Refining a minibinder against a TetR/AcrR family regulator

The starting design is a 67-residue, two-helix minibinder set against a TetR/AcrR family transcriptional regulator C-terminal domain-containing protein from Propionibacteriaceae.

Target: MARITEEDPRYLRVRASLVSALFELAAEVPADEISVSQLASAAGVSRTTFYSHSSSPAQLLADTLVERLAPRLDALADEMTVPGVEYVELWREAYTALLEHVQEHRAVYETLLATSSFTLSSLVQYLESVATRSVDAVVAQFAEPHVTALWRTMAIQQQVRGSIAMIKAWLDTGLADPPDVVIDTYLTLAPPWQLARPDETGHITLRRIRSAQPAAANSS

Starting design: MKARELTAKEMLDLFAEFDRKKAEAFQEIFAEAKKNGMSDKELYDRLWDAVDELDEEFSEKAKELQD

In silico complex, binder last:
Amino acid sequence: MARITEEDPRYLRVRASLVSALFELAAEVPADEISVSQLASAAGVSRTTFYSHSSSPAQLLADTLVERLAPRLDALADEMTVPGVEYVELWREAYTALLEHVQEHRAVYETLLATSSFTLSSLVQYLESVATRSVDAVVAQFAEPHVTALWRTMAIQQQVRGSIAMIKAWLDTGLADPPDVVIDTYLTLAPPWQLARPDETGHITLRRIRSAQPAAANSS
Amino acid sequence: MKARELTAKEMLDLFAEFDRKKAEAFQEIFAEAKKNGMSDKELYDRLWDAVDELDEEFSEKAKELQD
Repeated sequence: MARITEEDPRYLRVRASLVSALFELAAEVPADEISVSQLASAAGVSRTTFYSHSSSPAQLLADTLVERLAPRLDALADEMTVPGVEYVELWREAYTALLEHVQEHRAVYETLLATSSFTLSSLVQYLESVATRSVDAVVAQFAEPHVTALWRTMAIQQQVRGSIAMIKAWLDTGLADPPDVVIDTYLTLAPPWQLARPDETGHITLRRIRSAQPAAANSS
Repeated sequence: MKARELTAKEMLDLFAEFDRKKAEAFQEIFAEAKKNGMSDKELYDRLWDAVDELDEEFSEKAKELQD
């Protein structure tokens, strides 16, 4: 049958209203506890209109958070496979995008990370897809014999959980430090396998680049 | 001229050596900070410098194995 496309201006206006109302509600309670009726009423739309956008408030929140992260993180994951790139700089850029996104939606993330939820699980699944691409790029550098499936799976989980731990630590300290300081701190903890890559000649290199801004250089 | 590819075992051994040396360097820095006192800024700068030096050592060892 006929469907409303995501390019339709009316569809986009309704989605913006739903998302705005959802972020206000999700700052107060987990999205799993928000009913369709509650969200539709807050957005000034019918339940039927809501269902043209999503199956649930928790799903809509997950989709929206991923949609805001994915353009930059997916592009960076693609760039990480190119030999000779400044790999640590790409990691810094990816974490900057992630932390700025969390800062923009602080109240939602504080609620989201306080409980186990469908939205958190969906976000984790997205981050696992990004981490898989990164870890597989590492594994592709190894001559035989290769790493085990267990090692690969644990590396993916370590990368994802490290990112979540960085976010939780920043939120727990009240966002007192700028993103560059948070990232510099995390990079002292990052395992070498995550950051080491071949240069253009195939030599494996590891070189962390400290931010120019906060601890050493200041903003001046 | 392309460098020799390292096996998974060789790479994992380099990673393990890095982690061992990092633990030792951090223990020494924390012990000095406890004994002599150290500002938070000094401590952070020392930890970062240690990791930066270890990164260089890792790259040099990898190059030795690959050449």

Residues named below with numbers above 67 are the target's; the rest are the binder's. The first helix covers Phe142, Trp151 and Pro192, while the second follows Gly202 through Arg210. All structures and outcomes here are computed predictions, untested by experiment.

1. Q: Phe26, in the first helix, grazes the target's Thr188. Does arginine in place of Phe26 reduce the binder's hold?

A: No, the predicted hold becomes firmer, and this becomes the working design. Arg26 only brushes Leu189, so its contacts explain little; a largely exposed position may favor charge.

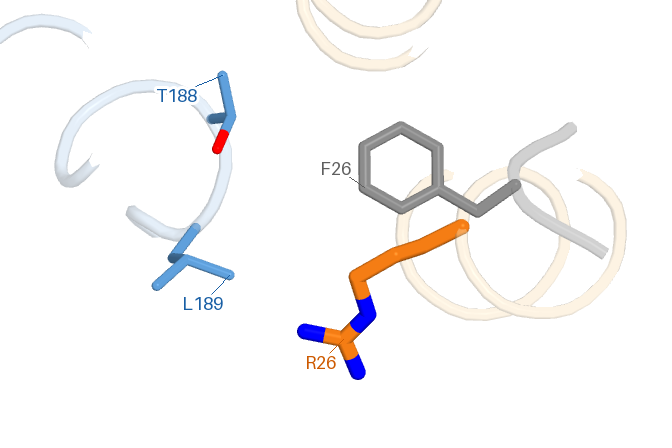
Arginine (orange) in place of Phe26 (gray), with the target's Thr188 and Leu189 (blue). Only one of the repeated predictions is pictured each time, with dashes for its possible hydrogen bonds; some don't hold up in repeat predictions, and the text doesn't count them.

2. Q: Glu5 grazes Ala143, Met11 rests against Phe142 and Ile204, and Tyr44 against Arg210. Would lysine in place of Glu5, with leucine in place of both Met11 and Tyr44, hurt binding?

A: No, it is predicted to help, and all three carry forward. Lys5 hydrogen-bonds to Ala140's backbone and lies against Phe142 and Ala143. Leu11 keeps Phe142, and Leu44 makes only glancing contacts. Better anchoring of the opening loop may contribute, though no replacement is isolated.

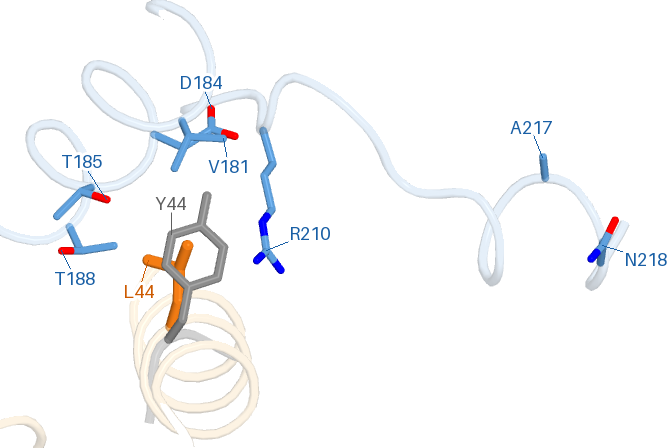
Leucine in place of Tyr44, with Asp184, Thr185, Thr188 and Arg210.

3. Q: Met1 grazes Thr201, Ala3 lies along Thr201 through His203, and Leu47 meets Thr188. Any binding penalty from glutamine in place of Met1, serine in place of Ala3 and phenylalanine in place of Leu47?

A: Yes, a predicted penalty. Gln1 makes no lasting contact, while Ser3 and Phe47 keep the same neighbors, leaving the cause unclear.

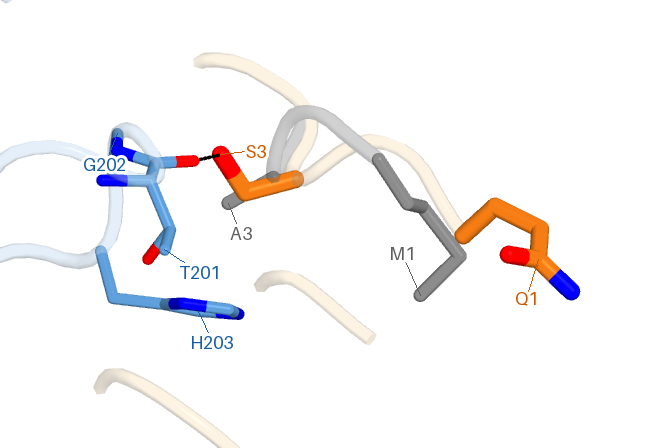
Serine in place of Ala3 and glutamine in place of Met1, with Thr201 through His203.

4. Q: Leu44 skims the patch around Thr185, and Lys63 leans on His203. Is isoleucine in place of Leu44, with glutamate in place of Lys63, better, worse or a tie?

A: Far worse, by prediction. Neither new residue holds a contact, and both Lys5's bond to Ala140 and Asp45's salt bridge to Arg210 disappear, suggesting widespread loosening.

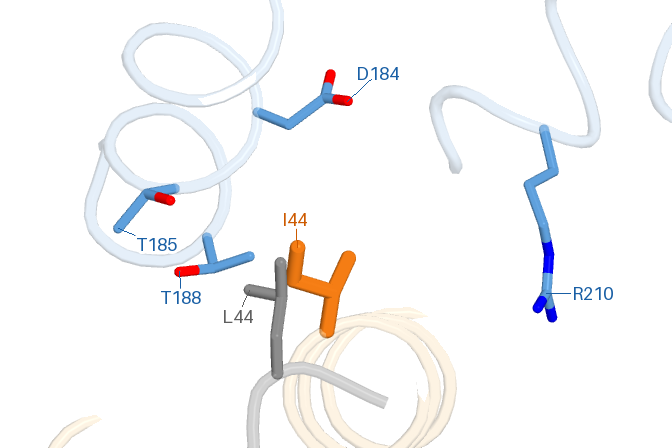
Isoleucine in place of Leu44, with Asp184, Thr185, Thr188 and Arg210.

5. Q: Phe58, in the second helix, nestles among Ala196, Ile204 and Leu206. Would I regret ordering tyrosine in place of Phe58?

A: Probably; predicted binding gets worse. Tyr58 trades Ile204 for Pro192, and Phe15 loses Pro192 and Ala196. The added hydroxyl may fit poorly in this nonpolar patch.

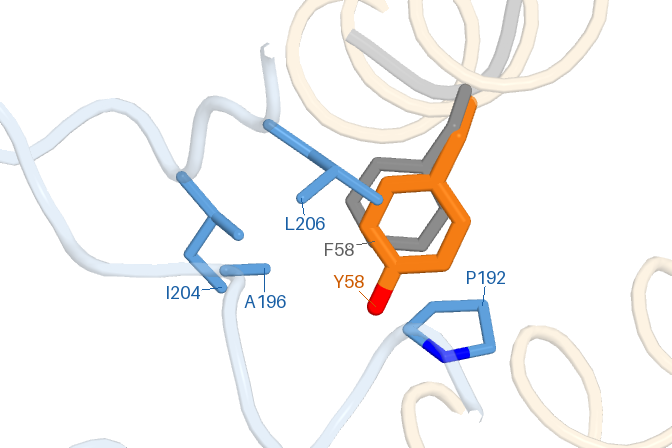
Tyrosine in place of Phe58, with Pro192, Ala196, Ile204 and Leu206.

6. Q: Asp55 forms a salt bridge with Arg208, and Gln66 hydrogen-bonds to the backbone of Gly202 and Ile204. Does glutamate in place of Asp55, with histidine in place of Gln66, reduce the hold?

A: Yes, the predicted hold is greatly reduced. Glu55 keeps the bridge, but His66 loses Gly202, and Asp67 loses its bond to His203. The helix end may sit less snugly.

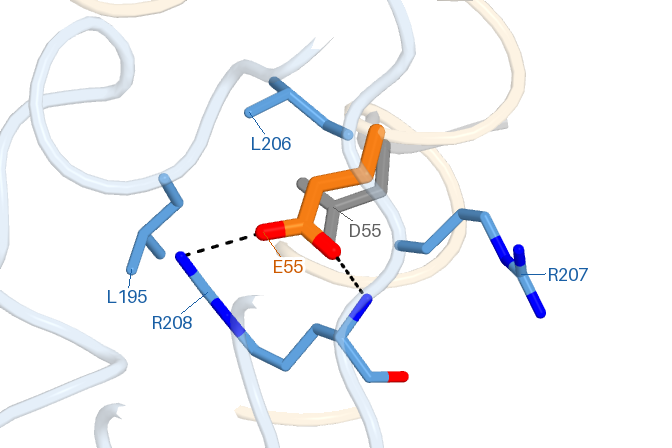
Glutamate in place of Asp55, with Leu206 through Arg208.

7. Q: Ala8, in the first helix, touches Phe142. Would serine in place of Ala8 hurt binding?

A: No, no real effect is predicted, and the working design keeps alanine. Ser8 only skims the loop around His146, which seems to tolerate either small residue.

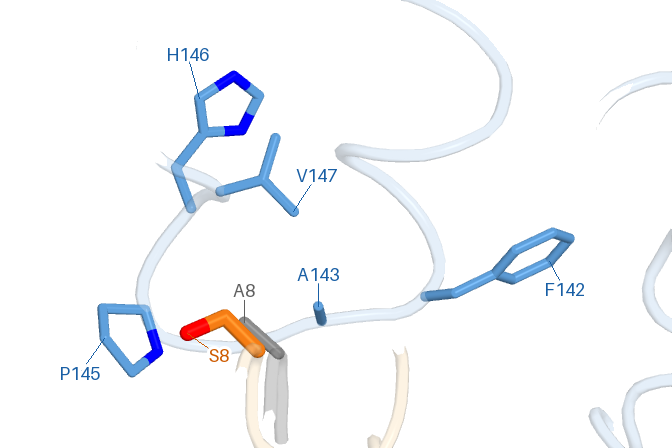
Serine in place of Ala8, with Phe142, Ala143, His146 and Val147.

8. Q: Leu11 touches Phe142, Val51 meets Thr188 and Arg208, and Phe58 covers the Ile204 patch. Any penalty from glutamate in place of Leu11, alanine in place of Val51 and methionine in place of Phe58?

A: Yes, a large predicted penalty. No reliable bound arrangement emerges, perhaps because this round puts charge beside a nonpolar surface while thinning the packing.

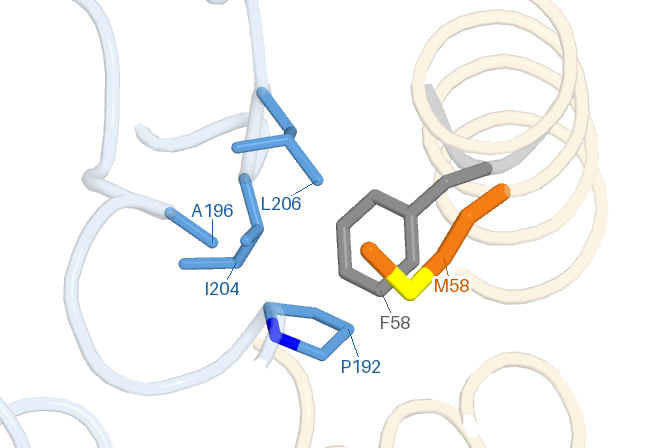
Methionine in place of Phe58, overlaid on the earlier pose, with Ala196, Ile204 and Leu206.

9. Q: Leu6 shares a backbone hydrogen bond with Ala143, and Leu12 touches Trp151. Is phenylalanine in place of both Leu6 and Leu12 better, worse or a tie?

A: Worse, as modelled. Phe6 adds Ile204, and Phe12 adds Phe142 and Val147. These gains do not explain the decline, though the rings may crowd the site.

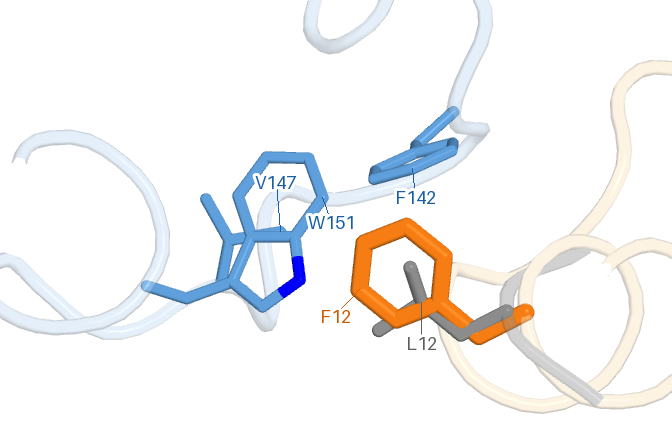
Phenylalanine in place of Leu12, with Phe142, Val147 and Trp151.

10. Q: Leu6, in the opening loop, holds Ala143 through its backbone alone. Would I regret ordering alanine in place of Leu6?

A: Probably; predicted binding gets much worse. The binder shifts, Ala6 lets go, and Ala3 and Lys5 lose their hydrogen bonds. Leucine's side chain may brace the loop.

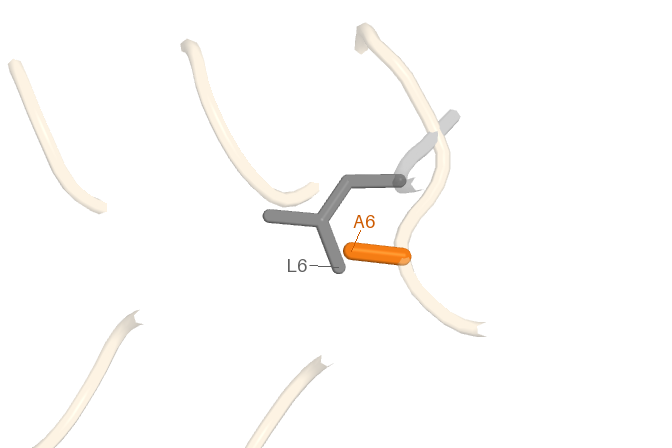
Alanine in place of Leu6, with the old binder overlaid on the new pose.

11. Q: Leu12 rests on Trp151, and Leu47 on Thr188. Does lysine in place of Leu12, with glutamate in place of Leu47, reduce the hold?

A: Yes, the predicted hold falls sharply. The binder cannot be placed with confidence, plausibly because burying charges at these contacts is costly.

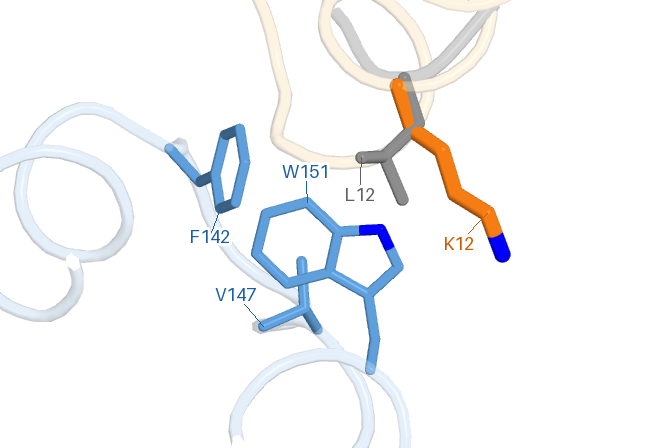
Lysine in place of Leu12, overlaid on the earlier pose, with Phe142, Val147 and Trp151.

12. Q: Leu6 bonds to Ala143, Asp55 to Arg208, and Asp67 to His203. Would methionine in place of Leu6, glutamate in place of Asp55 and proline in place of Asp67 hurt binding?

A: Yes, it is predicted to hurt. Met6 adds Ile204 and Glu55 keeps the bridge, but Pro67 loses His203. That loss or glutamate's extra length could contribute.

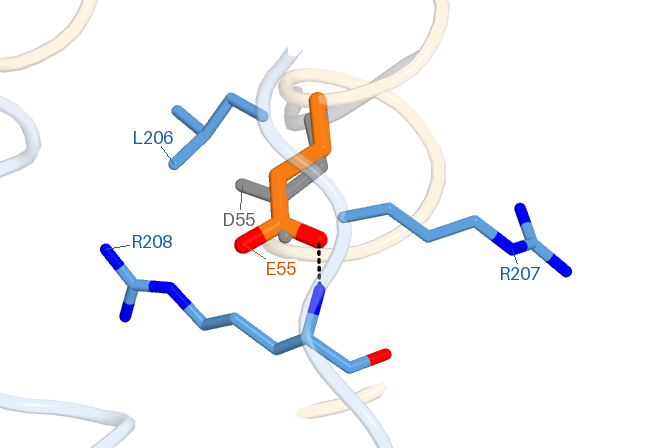
Glutamate in place of Asp55, with Leu206 through Arg208.

13. Q: Phe15 covers Pro192, Trp193 and Ala196, Leu44 skims Thr185, and Trp48 spans Asp184, Leu187, Thr188 and Arg208 through Arg210. Any penalty from threonine in place of both Phe15 and Leu44, with leucine in place of Trp48?

A: Yes, a predicted penalty. Thr15 keeps Pro192 and bonds to Trp193's backbone, Thr44 disengages, and Leu48 reaches only Ile209. The smaller side chains probably leave gaps.

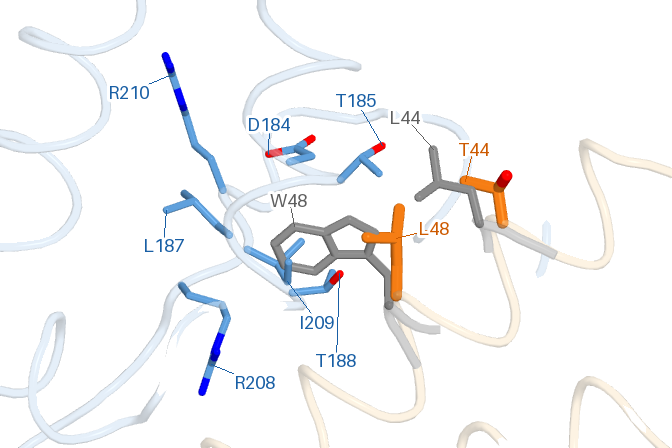
Leucine in place of Trp48 and threonine in place of Leu44, with Asp184, Thr188, Ile209 and Arg210.

14. Q: Lys22 bonds to the backbone of Leu189 and Ala190, close to Arg208, and Ser59 to that of Leu206. Is glutamine in place of Lys22, with threonine in place of Ser59, better, worse or a tie?

A: Better, by prediction, and both join the working design. Gln22 hydrogen-bonds to Ala190 and Arg208, while Thr59 keeps its bond and adds contact with Thr205. Relief of repulsion between positive charges, extra packing or both may help.

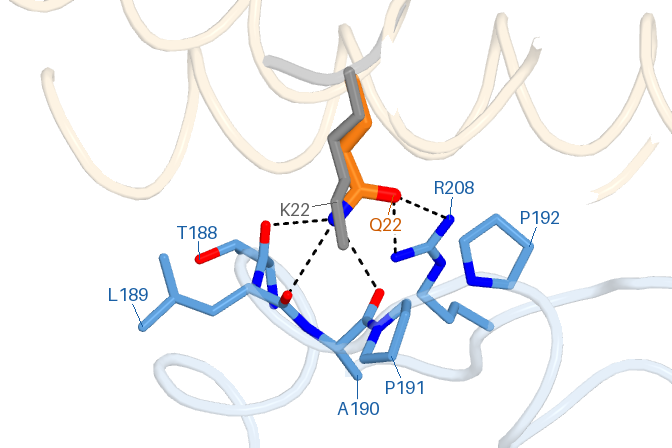
Glutamine in place of Lys22, with Leu189, Ala190 and Arg208.

15. Q: Leu44 skims Thr185, Leu47 meets Thr188, and Gln66 bonds to Gly202 and Ile204. Would I regret ordering asparagine in place of Leu44, tyrosine in place of Leu47 and isoleucine in place of Gln66?

A: Probably; predicted binding gets much worse. None of the three keeps a stable contact. Isoleucine's side chain cannot hydrogen-bond, which may be part of the reason.

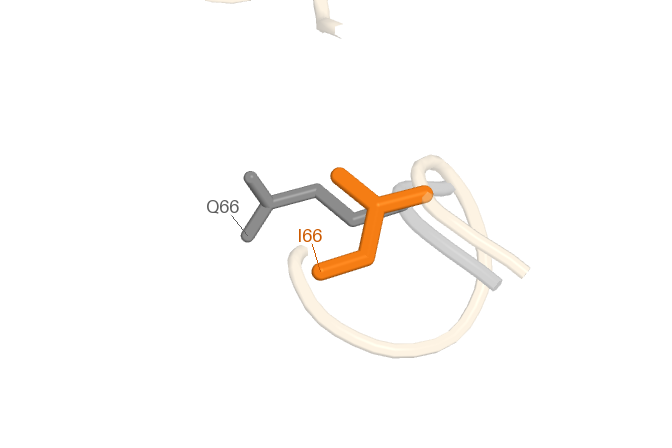
Isoleucine in place of Gln66, with the old binder overlaid on the new pose.

16. Q: Ala3 bonds to Thr201, Asp55 to Arg208, and Gln66 to Gly202 and Ile204. Do histidine in place of Ala3, tryptophan in place of Asp55 and isoleucine in place of Gln66 reduce the hold?

A: Yes, the predicted hold is far weaker. No convincing placement is found, possibly because bulk is added while polar anchors are removed.

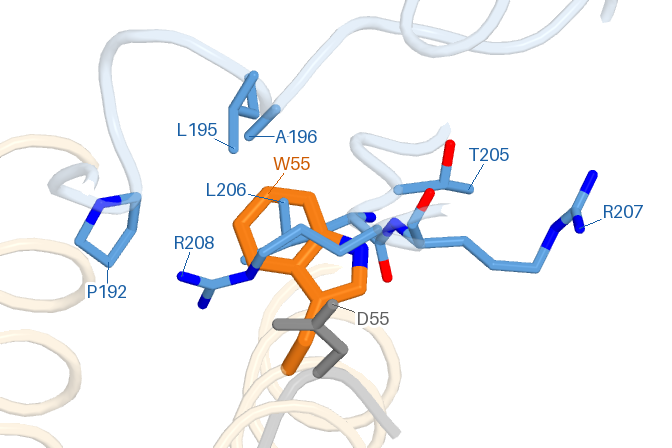
Tryptophan in place of Asp55, overlaid on the earlier pose, with Leu206 through Arg208.

The best design comes from round 14 and carries Lys5, Leu11, Gln22, Arg26, Leu44 and Thr59. It is predicted to bind far better than the start, with a confidently modelled interface.

Final design: MKARKLTAKELLDLFAEFDRKQAEARQEIFAEAKKNGMSDKELLDRLWDAVDELDEEFTEKAKELQD

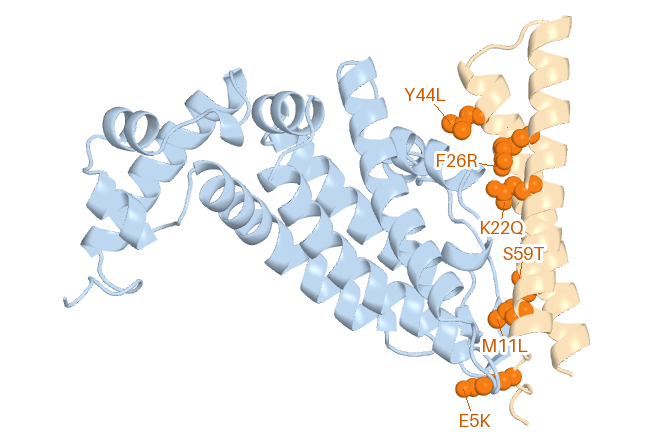
The final complex, with the target pale blue, the binder pale orange and changed side chains as orange spheres.

The predictions favor a nonpolar center: Leu11 and Leu12 against the Phe142 and Trp151 patch, Leu47 against Thr188, and aromatic Phe15, Trp48 and Phe58 against Pro192, Leu187 and Leu206 respectively. Around it they favor polar anchors: Asp55 and neutral Gln22 at Arg208, Asp45 at Arg210, and Lys5, Thr59 and Gln66 at the target's backbone. Single replacements support leucine over alanine at binder position 6, arginine over phenylalanine at 26, and phenylalanine over tyrosine at 58. Combined replacements argue, less specifically, against charging the nonpolar contacts, shrinking the aromatics, enlarging the leucines, lengthening Asp55 or giving up Gln66's hydrogen bonds.